# Side-chain changes in an antibody Fv against a bacterial HNH protein

The target was a bacterial HNH domain-containing protein, possibly one domain of a larger chain. Its site was a lysine-rich surface of helices and adjoining loops.

Target sequence: MANRWGIPKEVEELVKARDLNCVYCGVSFEKSNGLTKTNPSWEHIINDIRINGPENIALCCRSCNASKGAKKLEIWLESNFCQKKGIGNSTLAPVVLDYLKGK

Starting Fv: VH: EVQLVQSGAEVKKPGSSVKVSCKASGYTFTKSDMHWVRQAPGQGLEWIGEIDPKSGSTKYNQKFKDRATLTVDKSTSTAYMELSSLRSEDTAVYYCAREELYLNLFITAVWGQGTLVTVSS VL: DIQMTQSPSSVSASVGDRVTITCKASQSVYDDLAWYQQKPGKSPKLLIYKAGSLHSGVPSRFSDSGSGTDFTLTISSLQPEDFATYFCQQLLYYPSTFGGGTKVEIK

Here is the predicted structure of the unmutated complex.
């Protein structure tokens, strides 16, 4: 299970416990009757599948995941999508804010 | 069927204002942003701005921010674009366009028929 | 602002010809690009978005390619109804910006 995305088991468990909301837009992950955009997706903050530590692995909603795609985070945060959705400092999870501080 | 019907052509003098209307039908007016785009004769398209009809919140191209005003009337499902201090270079066809979300990208898919605004001295 | 440069500004072609139109962005817009068709006296009509997603009702002879800064629209076999002006639009940054257009004319 954990290795289907190449993520170490310990990182997967840590991230599932840490990220109860989308790290970008802040929407809560809850079991729903099939609405897909509130279900979590695995996210590499830096879009590189070789970087699998807890500082780069997170959970985000399917909408943010699809919109960000392969874009660099800094570029995507300035996009029309993020501006219209209000994604910024007030919605970003600490793991994302820490990444931005180190860049 | 989604339909955007704009007001008729206008001839204006420099320094005056114009207000173009865009009546929407066939969808829930408050569910989609309305965009305004212009096209000078024989030229490309230029984005003016957008309005969220639910909240009235606007974004403007900085080029037009001091002269353009976007508003809505929810009761008639009508969007308005007003451009003040008109100049001859404002002569263009003005379009309203309904935003749609495709593959998480906001795209202007449905356009009004256009309103020609001619500014001449 | 992101500058979108289209070329050629016009092309003369015959029915059945393959036509290629290019669009270049002043900086990367990734795949956040749309193509429109505009006939004289008409509003723009959406053709393709996000690198190869055909809008409903658009014939399969239309395709696009590219990402980043360099994009192409291809009409594989030109039909009489395809004589029009074509525009690209970048959708990543505010303000959204359009290319200057490419007029496809009958030879």
């Amino acid at each position: 299970m954990a290795n289907r995305w190449g993520i170490p088991k310990e990182v997967e468990e840590l991230v599932k416990a840490r990220d109860l909301n989308c790290v970008y837009c802040g929407v809560s992950f809850e079991k729903s009757n099939g609405l897909t955009k509130t279900n979590p997706s695995w996210e590499h903050i830096i879009n590189d599948i070789r970087i699998n530590g807890p500082e780069n692995i997170a959970l985000c909603c399917r909408s943010c995941n699809a919109s960000k795609g392969a874009k660099k985070l800094e570029i995507w945060l300035e996009s029309n999508f993020c501006q219209k959705k209000g994604i910024g400092n007030s919605t970003l999870a600490p793991v994302v804010l820490d990444y931005l501080k180190g860049k | 069927e989604v339909q955007l019907v704009q007001s008729g052509a206008e001839v204006k003098k420099p320094g005056s204002s114009v207000k173009v209307s865009c009546k929407a039908s066939g969808y829930t007016f408050t569910k989609s942003d309305m965009h305004w785009v212009r096209q000078a004769p024989g030229q490309g398209l230029e984005w003016i701005g957008e309005i969220d009809p639910k909240s009235g919140s606007t974004k403007y191209n900085q080029k037009f921010k001091d002269r353009a005003t976007l508003t809505v009337d929810k009761s008639t499902s009508t969007a308005y674009m007003e451009l003040s201090s008109l100049r001859s270079e404002d002569t263009a066809v003005y379009y309203c366009a309904r935003e749609e979300l495709y593959l998480n990208l906001f795209i202007t898919a449905v356009w009004g028929q256009g309103t020609l605004v001619t500014v001449s001295s | 602002d992101i500058q979108m440069t289209q070329s050629p500004s016009s092309v003369s072609a015959s029915v059945g010809d393959r036509v290629t139109i290019t669009c270049k962005a002043s900086q990367s817009v990734y795949d956040d690009l749309a193509w429109y068709q505009q006939k004289p006296g008409k509003s723009p009509k959406l053709l393709i978005y996000k690198a190869g997603s055909l809008h409903s009702g658009v014939p399969s002879r239309f395709s696009d390619s590219g990402s980043g800064t360099d994009f192409t629209l291809t009409i594989s076999s030109l039909q009489p109804e395809d004589f029009a002006t074509y525009f690209c639009q970048q959708l990543l940054y505010y303000p959204s910006t359009f290319g200057g257009g490419t007029k496809v004319e009958i030879k």

All structures and binding effects described here were predicted computationally, and none was measured. Binder residues are labelled heavy or light, and unlabelled residues belong to the target. Numbering runs sequentially along each chain and follows no antibody scheme. Each variant was built on, and compared with, the best design so far, called the reference.

## 1. Heavy E99Q with light Y30E/L92G/Y94R

In the starting design, heavy E99 formed a salt bridge with target K84, and light Y30 lay against K71 and I75. Light L92 touched K71 and S79, light Y94 touched N80 and Q83, and both hydrogen-bonded to N80 through their backbones. The predicted effect of these changes was much weaker binding, so the reference stayed.

The variant could not be placed reliably on the target. Replacing several bulky side chains may have stripped away packing, but no single change could be blamed.

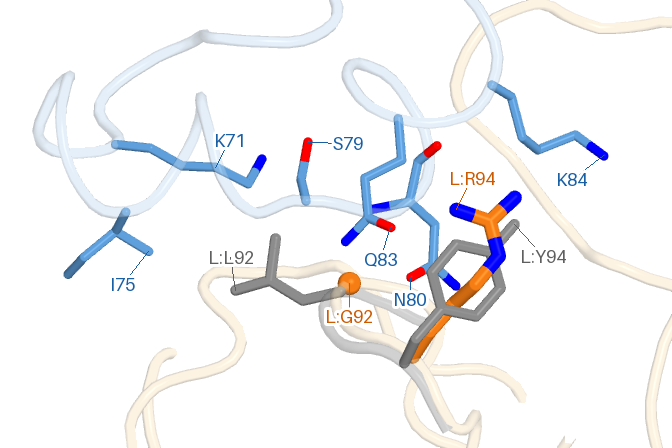
Light Y94R/L92G overlaid on the reference pose near target K71, N80 and Q83, with old side chains gray, new ones orange and target residues blue. In every panel, a dashed line is a polar contact in that particular model; a bond that most other predictions lack is treated as absent in the text.

## 2. Heavy K59L/F106E with light K50M/Y94T

Heavy K59 hydrogen-bonded to Q83, and heavy F106 rested on F81 and K84. Light K50 sat near the similarly charged K71, while light Y94 contacted N80 and Q83. The variant showed reduced predicted binding and was dropped.

No dependable structure of the complex emerged. Any relief from separating two lysines was perhaps outweighed by losing aromatic contacts.

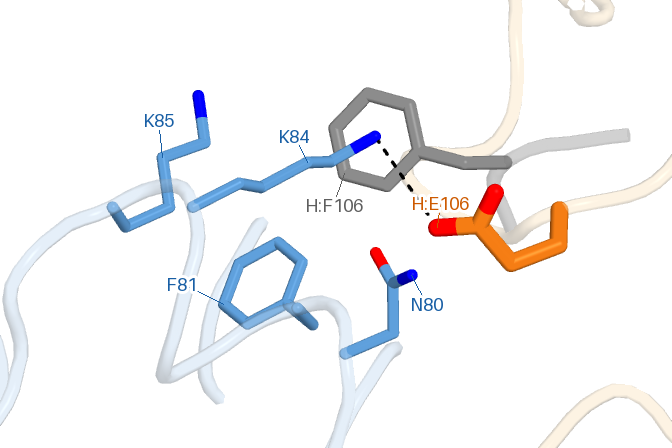
Heavy F106E beside target N80, F81, K84 and K85.

## 3. Heavy L101F

Heavy L101, in CDR-H3, had no consistent contact with the target. The prediction was that, if this change were made, binding would probably be compromised, so leucine stayed.

The binding geometry became uncertain, and the contacts did not explain why. One possibility was that the larger ring disturbed the loop carrying heavy E99, N104 and F106.

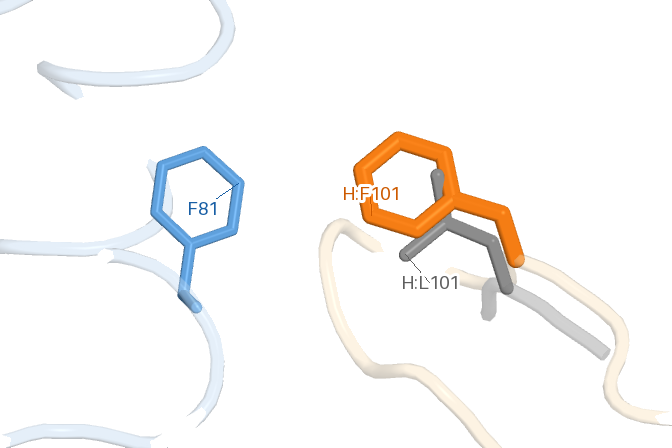
Heavy L101F shown with target F81.

## 4. Heavy F106Q

Heavy F106, also in CDR-H3, pressed its ring against F81 and K84. Glutamine left the Fv a weaker binder in the prediction and was not kept.

Its new contacts could not be assigned with confidence. A phenyl ring suits both another ring and the hydrocarbon stem of a lysine, and a flexible polar amide probably covered that surface poorly.

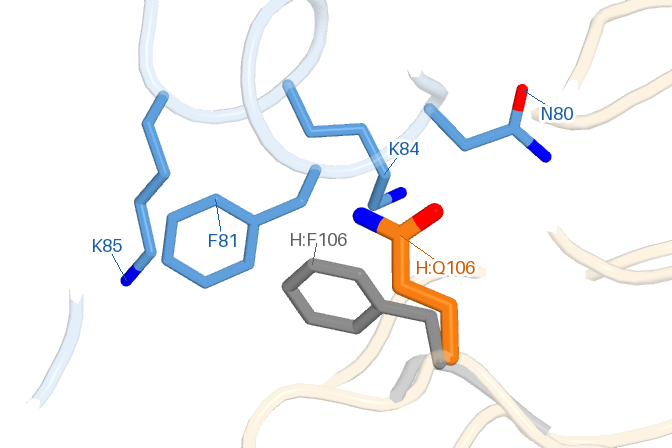
Heavy F106Q superimposed on the reference pose, with target F81 and K84.

## 5. Light Y30A

Light Y30, in CDR-L1, covered K71 and I75. Were the binder to take on alanine here, the computed result would be a large loss of binding. The reference was retained.

The model settled on no clear arrangement. Since alanine removes the whole phenol ring, the tyrosine likely supplied important packing, and its loss may also have contributed in variant 1.

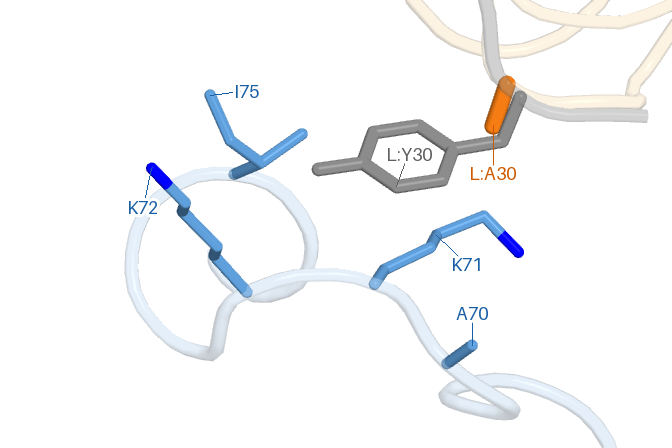
Light Y30A next to target A70, K71, K72 and I75.

## 6. Heavy F106W

This change put a larger aromatic residue where heavy F106 met F81 and K84. The predicted annotation was affinity-reducing, and phenylalanine stayed.

There was no trustworthy pose to inspect. With glutamine also disfavored, the position seemed to need the size and shape of phenylalanine, as aromatic character alone was not enough.

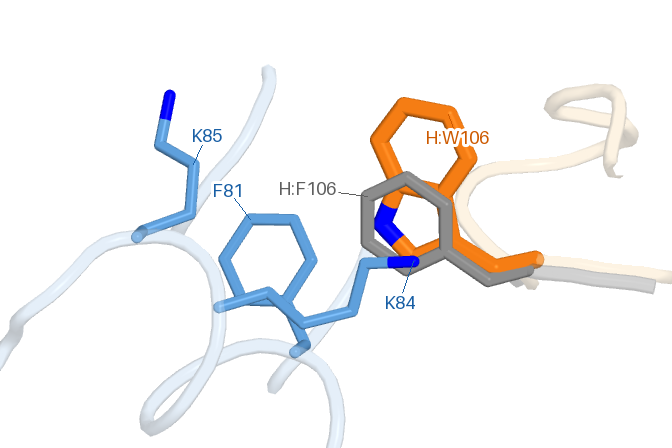
Heavy F106W with target F81, K84 and K85.

## 7. Heavy E99S

Heavy E99, in CDR-H3, joined heavy D33 and E50 in an acidic cluster around K84. The likely effect of serine, as modelled, was weaker binding, so it was discarded.

The complex was too uncertain to yield contacts. Serine is both neutral and short, so lost charge, lost reach or both could have been responsible.

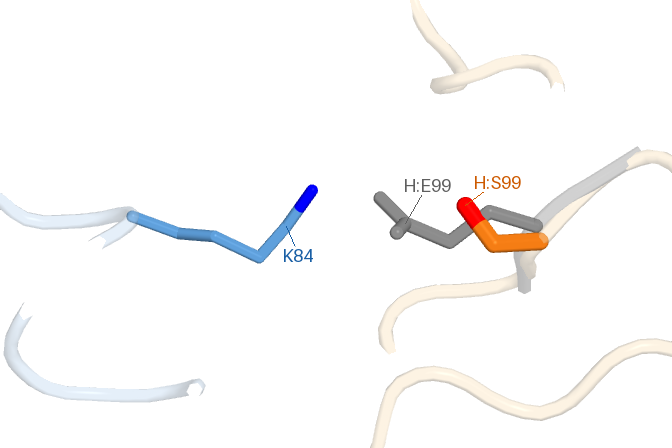
Heavy E99S laid onto the reference pose beside target K84.

## 8. Heavy D33E with light K50F/L92R/Y94N

Heavy D33, in CDR-H1, made a salt bridge with K84, and light K50, in CDR-L2, lay near K71. Light L92 touched K71, S79 and N80, and light Y94 touched N80 and Q83. This variant showed sharply reduced binding in the prediction, leaving the reference in place.

No convincing placement was found. An arginine near K71 could have been repelled, and a longer acid could have fitted K84 poorly, but these effects were not separable.

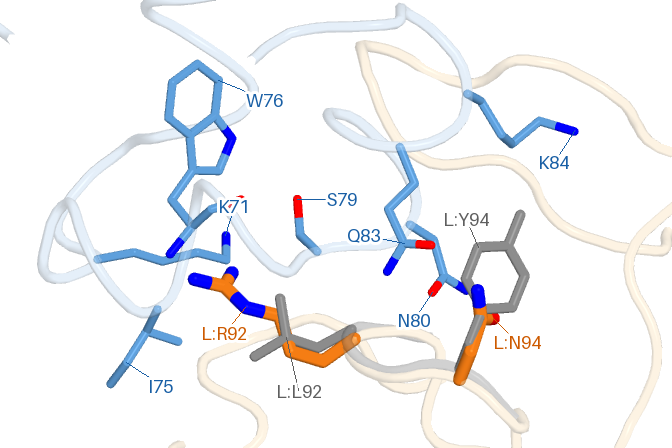
Light L92R/Y94N overlaid on the reference pose, with target K71, S79, N80 and Q83.

## 9. Light L92W

Light L92, in CDR-L3, nestled against K71 and S79 while its backbone paired with that of N80. If tryptophan were introduced, binding would be expected to suffer badly. Leucine was kept.

The variant's orientation on the target was unresolved. The bulky indole may have kept the two backbones from approaching closely enough to bond.

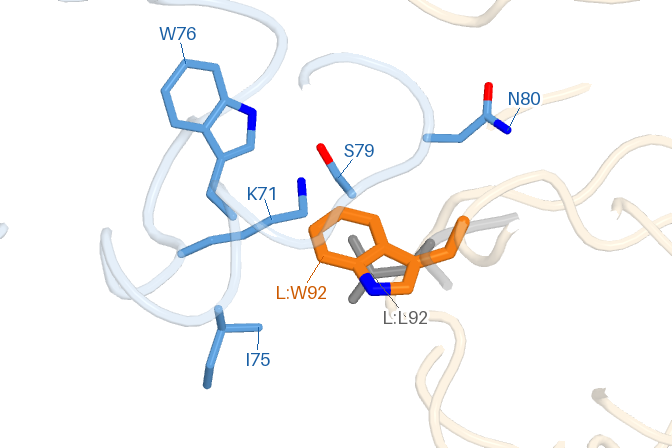
Light L92W among target K71, I75, W76, S79 and N80.

## 10. Heavy N104E

Heavy N104, in CDR-H3, hydrogen-bonded to S63 and lay against S63, S67 and F81. Glutamate left the Fv a stronger predicted binder, and this variant became the reference.

Heavy E104 kept the hydrogen bond and lay along the helical residues S63, A66 and S67. Its extra length and negative charge plausibly suited this basic surface, although no salt bridge to it appeared in this model.

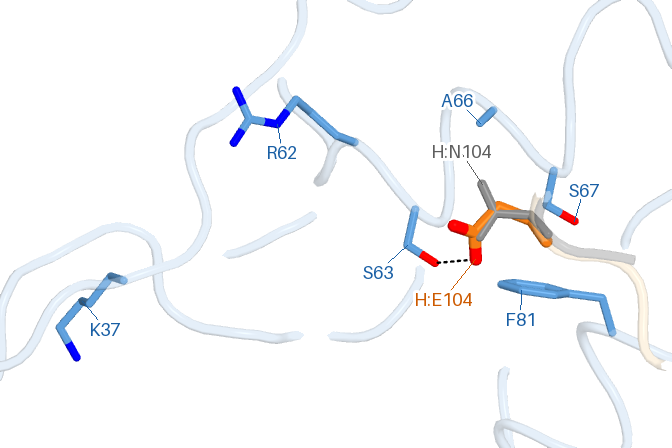
Heavy N104E near target K37, S63, A66, S67 and F81.

## 11. Heavy E104K

The newly adopted heavy E104 bonded to S63 and also touched A66 and S67. Were the binder to take on lysine instead, the predicted result would be a severe loss of binding. Glutamate was carried forward.

No reliable contacts could be read. The ranking of glutamate over asparagine over lysine suggested a charge preference, perhaps set by nearby target K37.

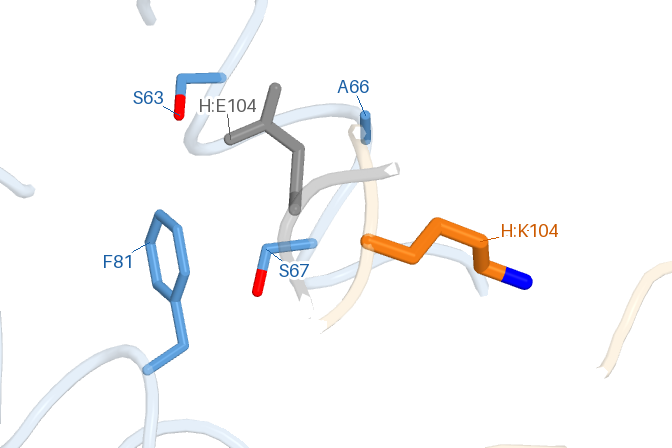
Heavy E104K with target S63, A66, S67 and F81.

## 12. Heavy E99Q

This change swapped the acid of heavy E99, salt-bridged to K84, for an amide of similar size. Its computed annotation was roughly affinity-neutral, and the reference kept glutamate.

Heavy Q99 still reached K84, now through a hydrogen bond. Set beside the serine result, this suggested that polar reach mattered more than charge here, possibly because heavy D33 and E50 remained. It also made this change a less likely culprit in variant 1, though the background differed.

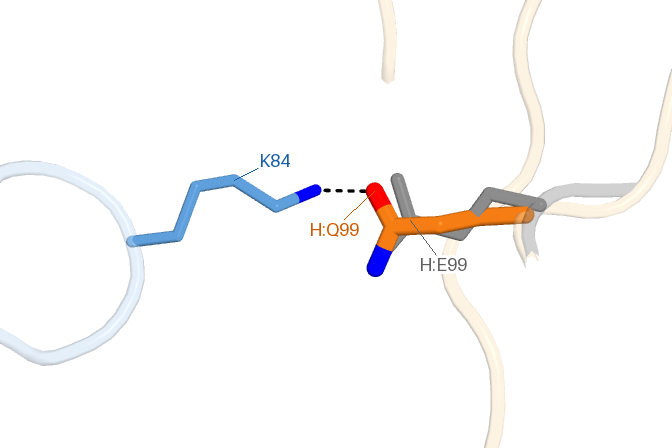
Heavy E99Q alongside target K84.

## 13. Light L92N

Light L92 contacted K71 and S79 and shared a backbone hydrogen bond with N80. The expected effect of asparagine was far weaker binding, so the reference held.

The modelled complex was ambiguous. Asparagine is polar but not far from leucine in size, so excess bulk could not explain this loss. Together with tryptophan, it pointed to a need for a medium-sized hydrophobic side chain.

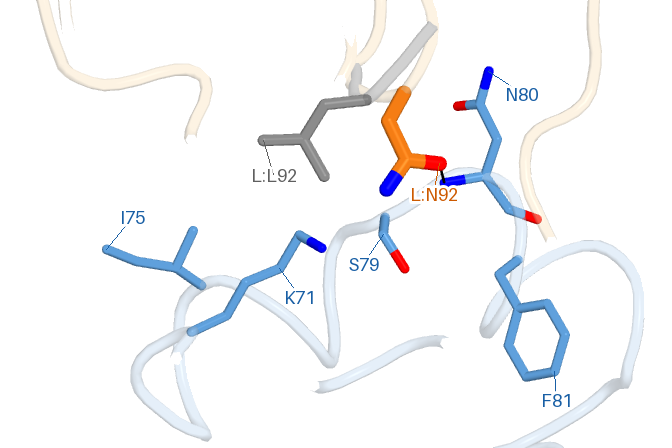
Light L92N beside target K71, I75, S79, N80 and F81.

## 14. Light Y94R

Light Y94, in CDR-L3, leaned on N80 and Q83. The arginine variant showed greatly improved predicted binding and became the reference, with heavy N104E retained.

Light R94 hydrogen-bonded to N80, although it also brought positive charge close to K84. The polar bond apparently outweighed that repulsion. The same change had been part of variant 1, which illustrated how a poorly ranked combination can contain a change that helps in another setting.

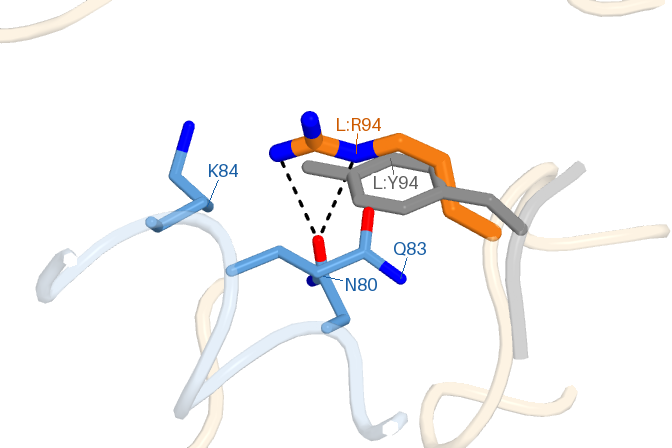
Light Y94R with target N80, Q83 and K84.

## 15. Light S53N/Y93L/R94Y/S96R

Light S53, in CDR-L2, had no stable target contact. In CDR-L3, light Y93 only grazed I75, light R94 bonded to N80 near K84, and light S96 just brushed N80. If these changes were made together, the model indicated, binding would probably improve. All were carried into the new reference.

Light R96 now hydrogen-bonded to N80, the restored light Y94 covered N80 and Q83, and light L93 met E78. Light N53 still made no steady contact. Elsewhere, heavy K59 gained packing against Q83 and light L92 gained a backbone hydrogen bond to N80, while light Y30 lost I75 and light L92 lost S79.

Moving the arginine may have let the loop keep both a bond to N80 and the tyrosine's packing, but the gain belonged to the set as a whole.

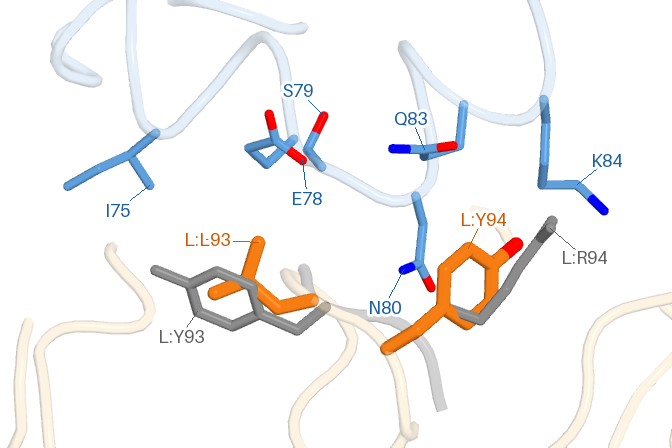
Light Y93L/R94Y near target I75, E78, N80 and Q83.

## 16. Light Y94R in the light R96 background

Light Y94 again rested on N80 and Q83, now with light R96 nearby. This time arginine left the Fv a weaker predicted binder, and tyrosine stayed.

Light R94 and R96 both sat near K84, and neither hydrogen-bonded to N80. Heavy K59 lost its packing on Q83 and light L92 lost a backbone bond to N80, although light L91 gained one and heavy E99 gained packing against K84. Crowded positive charge was a likely cause: the loop seemed to benefit from one arginine near N80 but not from a second.

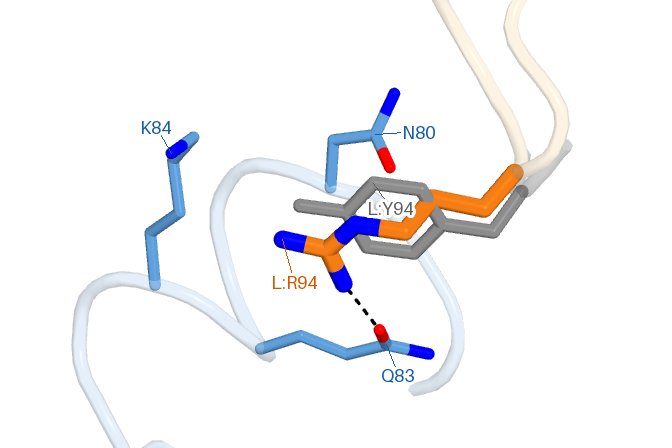
Light Y94R shown beside target N80, Q83 and K84.

## 17. Heavy F106D with light Y30F/K50V/R96T

Heavy F106 sat against F81 and K84, and light Y30 touched K71 and bonded to the backbone of K72. Light K50 skimmed A66, and light R96 bonded to N80. Were the binder to take on this set, the predicted result would be a major loss of binding. It was not adopted.

The Fv moved to a different pose. Heavy D106 formed a salt bridge with R62 and hydrogen bonds to T36, T38 and the K37 backbone. Light V50 lay against R62 and S63, while light F30 and light T96 made only glancing contact with target E30 and T36, respectively. Losing several anchors probably released the original site, and the new contacts did not appear to compensate.

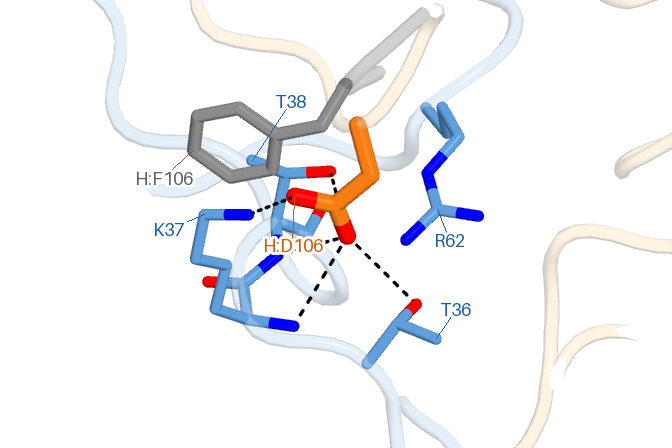
Heavy F106D with target T36, K37, T38 and R62, with the reference binder overlaid on the variant's pose.

## The best design and what the predictions favored

Variant 15 was best overall, with much stronger predicted binding than the start and a confidently modelled interface. Its net changes were heavy N104E and light S53N/Y93L/S96R.

Final Fv: VH: EVQLVQSGAEVKKPGSSVKVSCKASGYTFTKSDMHWVRQAPGQGLEWIGEIDPKSGSTKYNQKFKDRATLTVDKSTSTAYMELSSLRSEDTAVYYCAREELYLELFITAVWGQGTLVTVSS VL: DIQMTQSPSSVSASVGDRVTITCKASQSVYDDLAWYQQKPGKSPKLLIYKAGNLHSGVPSRFSDSGSGTDFTLTISSLQPEDFATYFCQQLLLYPRTFGGGTKVEIK

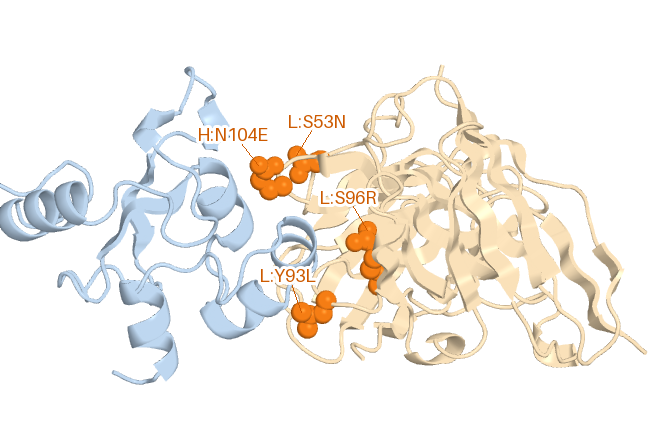
The whole final complex, with the target pale blue, the binder pale orange and side chains that differ from the start as orange spheres.

On the heavy chain, the predictions favored acids facing the target's lysines. Heavy D33, E50 and E99 surrounded K84, with glutamine tolerated at heavy 99 but serine disfavored. Heavy E104 bonded to S63 and, in the final model, formed a salt bridge with K37. Heavy 106 did best as phenylalanine against F81 and K84.

On the light chain, they favored tyrosine at 30 and leucine at 92, both against K71, which also paired with light D32. Target N80 was best served by the light L92 backbone, tyrosine at light 94 and arginine at light 96. Light L93 touched E78, though neither it, light N53 nor light R96 was tested alone.

The changes to avoid, by these predictions, were positive charge at heavy 104, arginines at both light 94 and 96, loss of the ring at light 30, phenylalanine at heavy 101, and polar or oversized side chains at heavy 106 and light 92.